# Side-chain swaps in a minibinder against an M48B peptidase

The target is an M48B family peptidase from Gammaproteobacteria, possibly a single domain of the full protein. Its site is mostly helical, bordered by loops and a short stretch of strand.

Target sequence: MDSGNQVASKSSKYGKRLAKIAKALGNNINGTPVNYKVYMTSDVNAWAMANGCVRVYSGLMDMMNDNEIEGVLGHELGHVALGTRWLK

Starting minibinder, 93 residues: NLIEYLLSGNYSWATIMRELGATPRQFRIVMSKHGSSFKDVFEEIIELAEILEEDPDDEDAQERLEDAVEKQRELERSFLEDLIELVEKERLQ

Structure prediction before any mutation:
């Protein structure tokens, strides 16, 4: 569901920050792979889907430190974990 | 109402901010307070989900998972209450 959004490259500062955050949070939840991407937009947003898609906007990353982003995504990933349990 | 939306698993933080009239700065301030707790509860949930994948009839793990879900709901409520309070405080100034 990335149509209409420019995705930050993995080598960009945003991609590198997200890779570090993803390592701290994990990329597999109960058998469901988690796919992290940064959307290049000044808007402040993040979201996740029960299928493991996690998206963070560069506008949010510009205003938050890594621990704060981990909190935002930790909440999202709590819902992914609960959703994978129900979807099994 | 917003708690139910948060539990749906298909929401965005922008929707939460819009519904509450919160600015991104206000959102950050409150997330700085609550973020480590959200991460801790997430880690607890995935640990328990893994236990239950191996043994779905583990009653201790079932109870602990129910408790963790309630913890997440309480954190979400506390987060929203703090955000609402901050929005109201700054609107009156």
């Amino acid at each position: 569901m990335d149509s209409g959004n420019q995705v930050a490259s993995k080598s960009s500062k945003y991609g590198k920050r997200l890779a570090k955050i993803a390592k701290a949070l994990g990329n597999n939840i109960n058998g469901t792979p988690v796919n992290y991407k940064v959307y290049m937009t000044s808007d402040v947003n993040a979201w996740a889907m029960a299928n493991g898609c996690v998206r963070v906007y560069s506008g949010l990353m510009d205003m938050m430190n890594d621990n704060e982003i981990e909190g935002v995504l930790g909440h999202e990933l709590g819902h992914v974990a609960l959703g994978t349990r129900w979807l099994k | 109402n917003l708690i139910e939306y948060l539990l749906s698993g298909n929401y965005s933080w922008a929707t939460i901010m819009r519904e509450l009239g919160a600015t991104p700065r206000q959102f950050r301030i409150v997330m700085s307070k609550h973020g480590s707790s959200f991460k801790d509860v997430f880690e607890e949930i995935i640990e328990l989900a893994e236990i239950l994948e191996e043994d779905p009839d583990d009653e201790d793990a079932q109870e602990r998972l129910e408790d963790a879900v309630e913890k997440q709901r309480e954190l979400e409520r506390s987060f929203l209450e703090d955000l609402i309070e901050l929005v109201e405080k700054e609107r009156l100034q």

The binder's long third helix supplies much of the starting interface, touching target residues that include Leu25, Met64, Glu68 and Leu77. Its second helix meets target Val44 and Asn45, and its fourth reaches target His75, His79 and Leu82. All structures here are computed, as is each verdict on whether a swap helps, harms or maintains binding; nothing is measured. Each variant is built on and compared with the current lead, the best design up to that point.

## Variant 1: F38N

F38N is predicted to diminish binding. Binder Phe38, in the third helix, rests against target His75. Asparagine still reaches that histidine, but binder Phe27 loses contact with target Val72, and binder Met31 with target Gly71. The aromatic ring may support the surrounding packing in a way that a small polar amide cannot. The starting design remains the current lead.

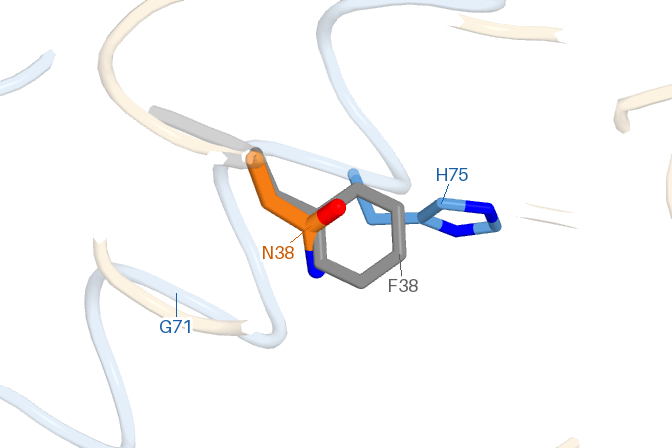
F38N, with the old side chain in gray, the new one in orange, and target Gly71 and His75 in blue. Only one of the repeated predictions is pictured each time, with dashes for its possible hydrogen bonds; the discussion ignores those that don't recur across predictions.

## Variant 2: R25N and S32E

With R25N and S32E, both in the third helix, the modelled interface deteriorates sharply, and no reliable bound arrangement emerges. Binder Arg25 only grazes target Met63, whereas binder Ser32 hydrogen-bonds to target Glu68. A glutamate there would crowd one negative charge against another. That is a plausible cause, although the two swaps cannot be separated. Both are dropped.

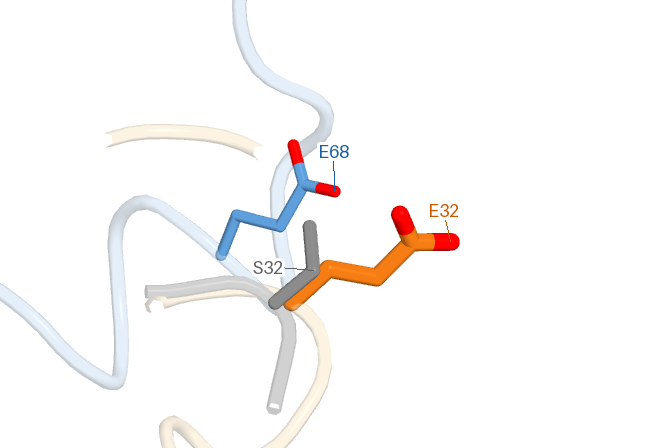
The binder's S32E swap beside target Glu68.

## Variant 3: Y11A and F42L

Combining Y11A with F42L leaves predicted binding about the same. Binder Tyr11, in a loop, hydrogen-bonds to target His75 and touches target Glu76 and His79; alanine gives all this up. In the third helix, binder Phe42 covers target Leu25, Ile29, Gly74, Leu77 and Gly78, of which leucine retains only Leu77.

The lost contacts cost surprisingly little. New packing, of binder Lys39 on target Glu70 and binder Ile45 on target Ala81, may compensate. Neither swap is kept.

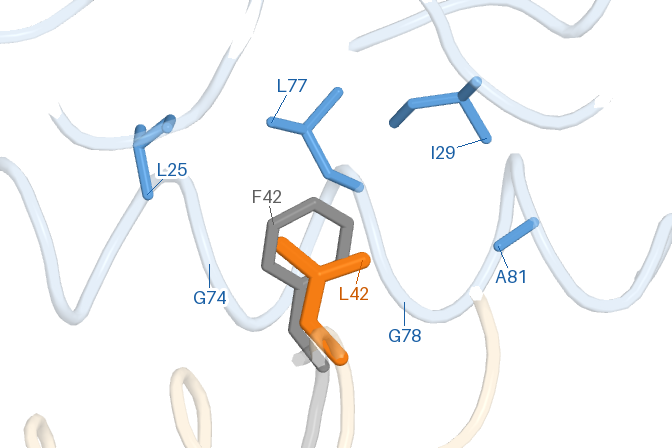
F42L among target Leu25, Ile29, Gly74, Leu77, Gly78 and Ala81.

## Variant 4: A49R

A49R is predicted to boost binding greatly. Binder Ala49, in the third helix, hardly reaches target Asn30. Arginine lies against that loop residue and hydrogen-bonds both to it and to the backbone of target Ala81. Binder Phe42 and Ile45 also gain contact with Ala81, although binder Tyr11 lets go of target His75 and His79.

A long side chain with several hydrogen-bond donors seems well suited to bridging the target's loop and helix. This variant becomes the current lead.

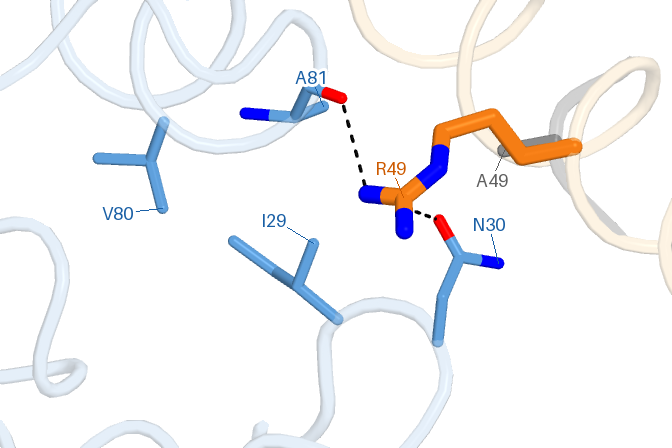
A49R with target Ile29, Asn30, Val80 and Ala81.

## Variant 5: W13M and F42Y

The modelled interface deteriorates severely under W13M and F42Y. Binder Trp13, in the second helix, leans on target His75 and hydrogen-bonds to target Glu76. Methionine keeps only the histidine contact, and neighbouring binder Ala14 loses its backbone hydrogen bond to target Asn45. Binder Tyr42 preserves most of the phenylalanine's packing and adds a hydrogen bond to the backbone of target Leu25. This pair alone cannot show which swap is responsible, and it is set aside.

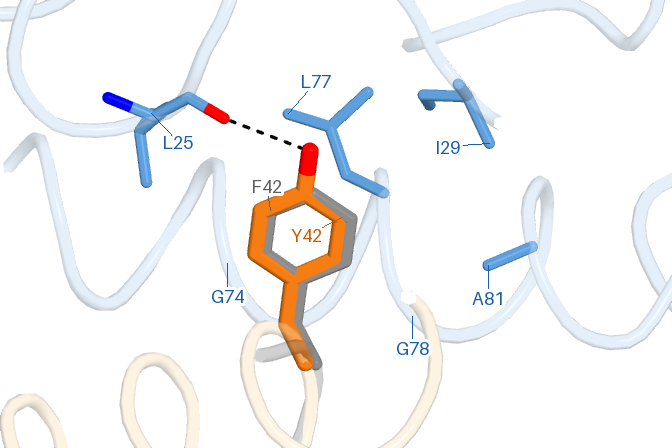
F42Y facing target Leu25, Ile29, Gly74, Leu77, Gly78 and Ala81.

## Variant 6: F42Y

On its own, F42Y makes little difference to predicted binding. The tyrosine again bonds to the backbone of target Leu25 and gives up target Ala81, while binder Gln72 gains a bond to the backbone of target His75. New hydrogen bonds need not pay, since polar groups must shed water to form them. The result points to W13M as the likely problem in the previous pair. The current lead keeps Phe42.

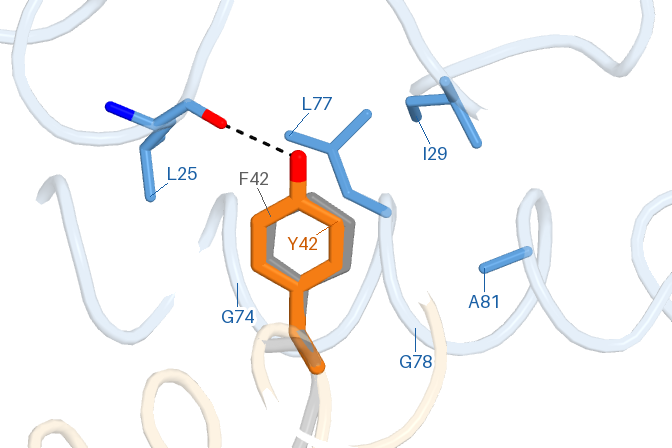
The F42Y swap with target residues including Leu25, Ile29 and Ala81.

## Variant 7: S12T and Q72F

Predicted binding holds steady with S12T and Q72F. At binder loop position 12, serine and threonine both merely brush the target. In the fourth helix, binder Gln72 touches target Leu82, and phenylalanine extends that contact to target His75, Gly78 and His79. Meanwhile, binder Met31 parts from target Met64, and binder Ile45 from target Ala81, so gains and losses may cancel. Neither swap carries forward.

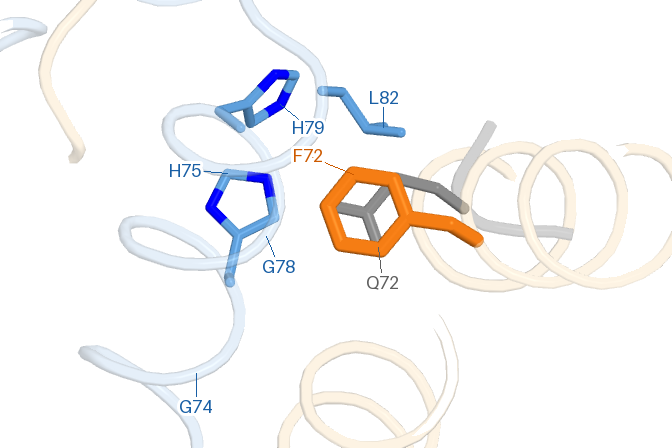
Q72F alongside target Gly74, His75, Gly78, His79 and Leu82.

## Variant 8: F42G

The modelled interface deteriorates with F42G. Lacking a side chain, binder position 42 abandons its broad nonpolar patch and only skims target Gly74 and Gly78. Glycines on a helix face leave room for a partner's bulky side chain, and that room probably now goes unfilled. Glycine may also loosen the binder's own helix. Some neighbours gain contacts while others lose them, and the swap is discarded.

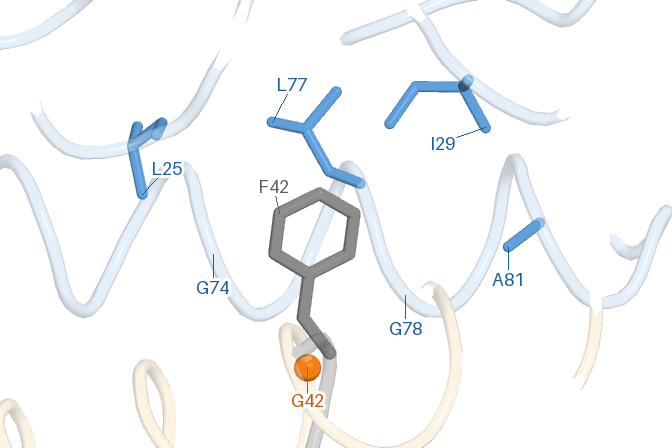
F42G opposite target Leu25, Ile29, Gly74, Leu77, Gly78 and Ala81.

## Variant 9: K39G and I46A

Together, K39G and I46A are predicted to diminish binding drastically, and the binder can no longer be placed with confidence. In the current lead, binder Lys39 lies against target Leu25 and forms a salt bridge with target Glu70, while binder Ile46 scarcely meets target Asn30. Losing the lysine looks the likelier cause, but either swap could unsettle the third helix or its packing. Neither is retained.

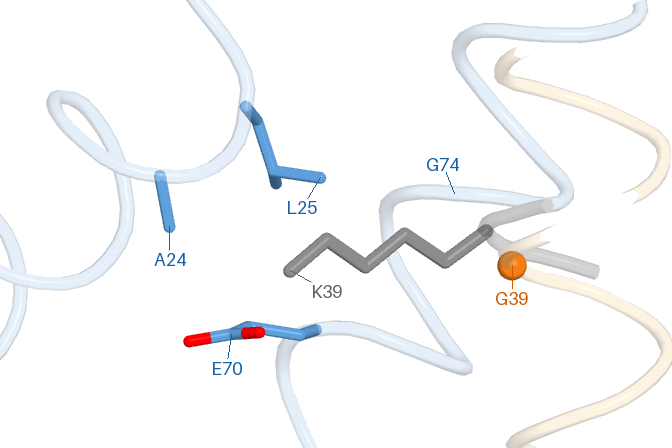
K39G, laid onto the earlier design's pose, with target Ala24, Leu25, Glu70 and Gly74.

## Variant 10: W13M

W13M alone makes the modelled interface deteriorate sharply. Methionine touches target Val72 and His75 and makes a backbone hydrogen bond with target Glu76, but its side chain has no donor to match tryptophan's ring NH. As in variant 5, binder Ala14 loses its bond to target Asn45, and binder Pro24 leaves target Val44. The broad, rigid indole may seat this whole region. Trp13 stays.

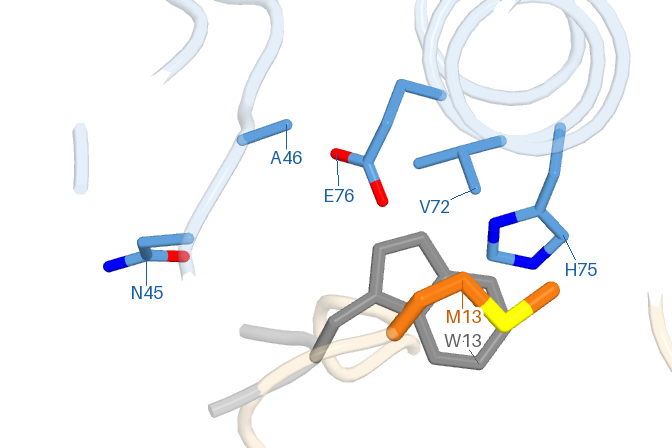
W13M surrounded by target Asn45, Ala46, Val72, His75 and Glu76.

## Variant 11: K39R and R49F

Pairing K39R with R49F is predicted to diminish binding greatly. Binder Arg39 preserves both the salt bridge to target Glu70 and the contact with target Leu25. Binder Phe49 touches target Asn30, Ala81 and Arg85, but cannot make the hydrogen bonds of the arginine it replaces. Their loss is the more natural explanation, given variant 4, though neither swap is tested alone. The current lead stands.

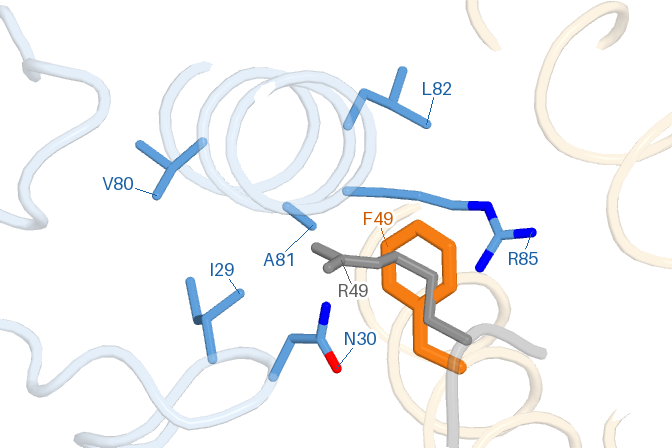
R49F near target Ile29, Asn30, Val80, Ala81, Leu82 and Arg85.

## Variant 12: F27Y and I46H

A large deterioration of the modelled interface follows F27Y and I46H, both in the third helix. Binder Phe27 nestles against target Met64 and Val72, which tyrosine only grazes; its hydroxyl may be unwelcome on this nonpolar surface. Binder His46 gains a hydrogen bond to the backbone of target Asn28, but binder Trp13 shifts from target His75 and Glu76 toward target Val44 and Asn45. Either swap could drive that shift, and both are dropped.

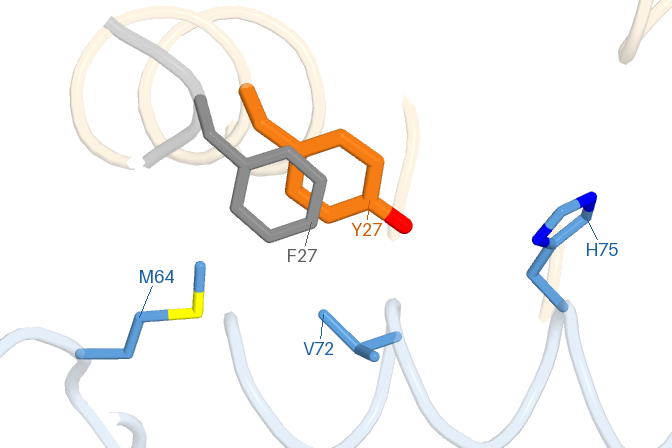
F27Y next to target Met64, Val72 and His75.

## Variant 13: V30A and F42Y

V30A with F42Y leaves the modelled interface about as good as before. Binder position 30, in the third helix, has no persistent target contact as either valine or alanine. Binder Tyr42 repeats its exchange of packing on target Ala81 for a bond to the backbone of target Leu25, apparently an even trade. Neither swap is adopted.

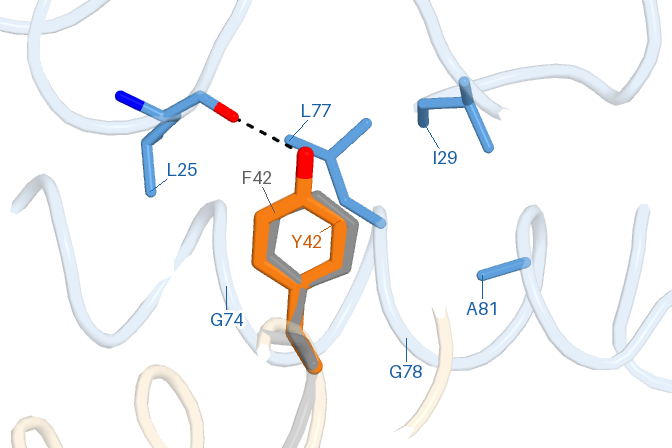
F42Y shown against target residues including Leu25, Gly74 and Gly78.

## Variant 14: Y11P

Y11P has no appreciable effect on predicted binding. In the current lead, binder Tyr11 no longer holds a steady contact with the target, so there is probably little to lose. Proline fits into the loop and touches target Trp86, with no evident benefit. The current lead is unchanged.

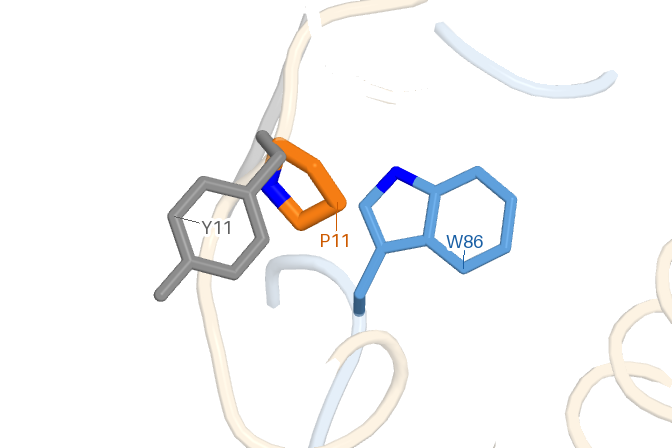
The binder's Y11P swap beside target Trp86.

## Variant 15: N10D and Y11P

With N10D and Y11P, the modelled interface improves. Binder Asn10 hydrogen-bonds to target Arg85 and rests against it and target Trp86; aspartate replaces these contacts with a salt bridge to Arg85. Binder Pro11 makes no lasting target contact here, and binder Trp13 gains packing on target Val72.

Since Y11P alone is neutral, the new charge pair probably supplies the gain, though proline may help by restricting the loop's shape. Both swaps enter the current lead.

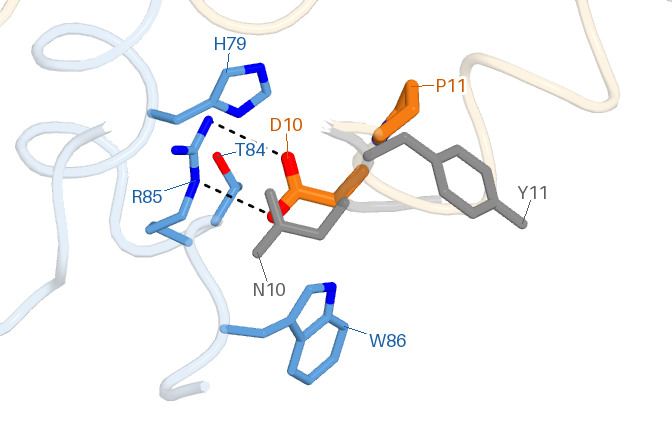
N10D and Y11P with target His79, Thr84, Arg85 and Trp86.

## Variant 16: F42Y

Added to the current lead, F42Y leaves predicted binding essentially level. Once more, the tyrosine bonds to the backbone of target Leu25, covers most of the nonpolar patch and loses target Ala81. The altered loop does not appear to change this trade, and Phe42 is retained.

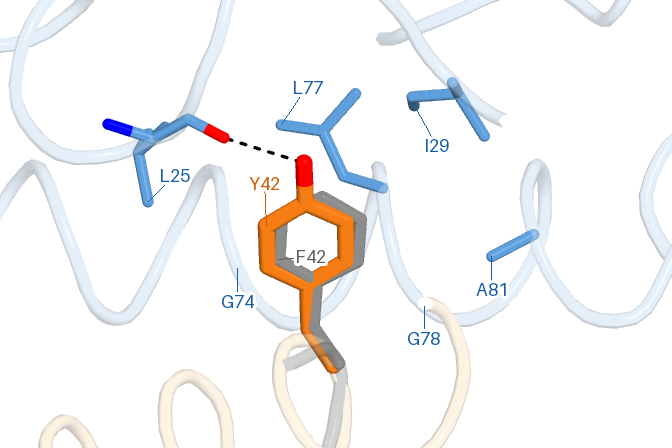
F42Y amid target Leu25, Ile29, Gly74, Leu77, Gly78 and Ala81.

## The resulting design

The best design overall is variant 15, which carries N10D, Y11P and A49R. It is predicted to bind far better than the starting design, and its interface is modelled with confidence.

Final sequence: NLIEYLLSGDPSWATIMRELGATPRQFRIVMSKHGSSFKDVFEEIIELREILEEDPDDEDAQERLEDAVEKQRELERSFLEDLIELVEKERLQ

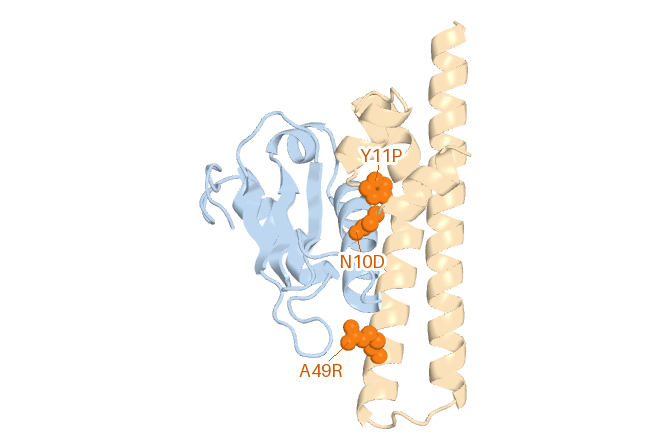
The whole final complex, with the target in pale blue, the binder in pale orange, and the side chains changed by N10D, Y11P and A49R as orange spheres.

## What this target wants from a binder

The predictions favor nonpolar packing flanked by well-matched polar side chains. Binder position 13 prefers tryptophan, against target Val72, His75 and Glu76. Binder position 42 wants bulk over target Gly74 and Gly78: phenylalanine and tyrosine serve equally, and leucine is tolerated alongside Y11A. Phenylalanine also suits binder position 38 and, on less direct evidence, 27.

Among polar contacts, the clearest predicted gain comes from binder Arg49, linking target Asn30 and Ala81. Binder Asp10, accompanied by Pro11, adds a favorable pairing with target Arg85. Binder Ser32 and Lys39, facing target Glu68 and Glu70 respectively, look worth preserving, although they are only changed in paired swaps.

The predictions argue against methionine at binder position 13, asparagine at 38 and glycine at 42. More tentatively, they disfavor tyrosine at 27, glutamate at 32, glycine at 39 and phenylalanine at 49. An extra contact is not sufficient reason to keep a swap, since several variants add one without any predicted boost to binding.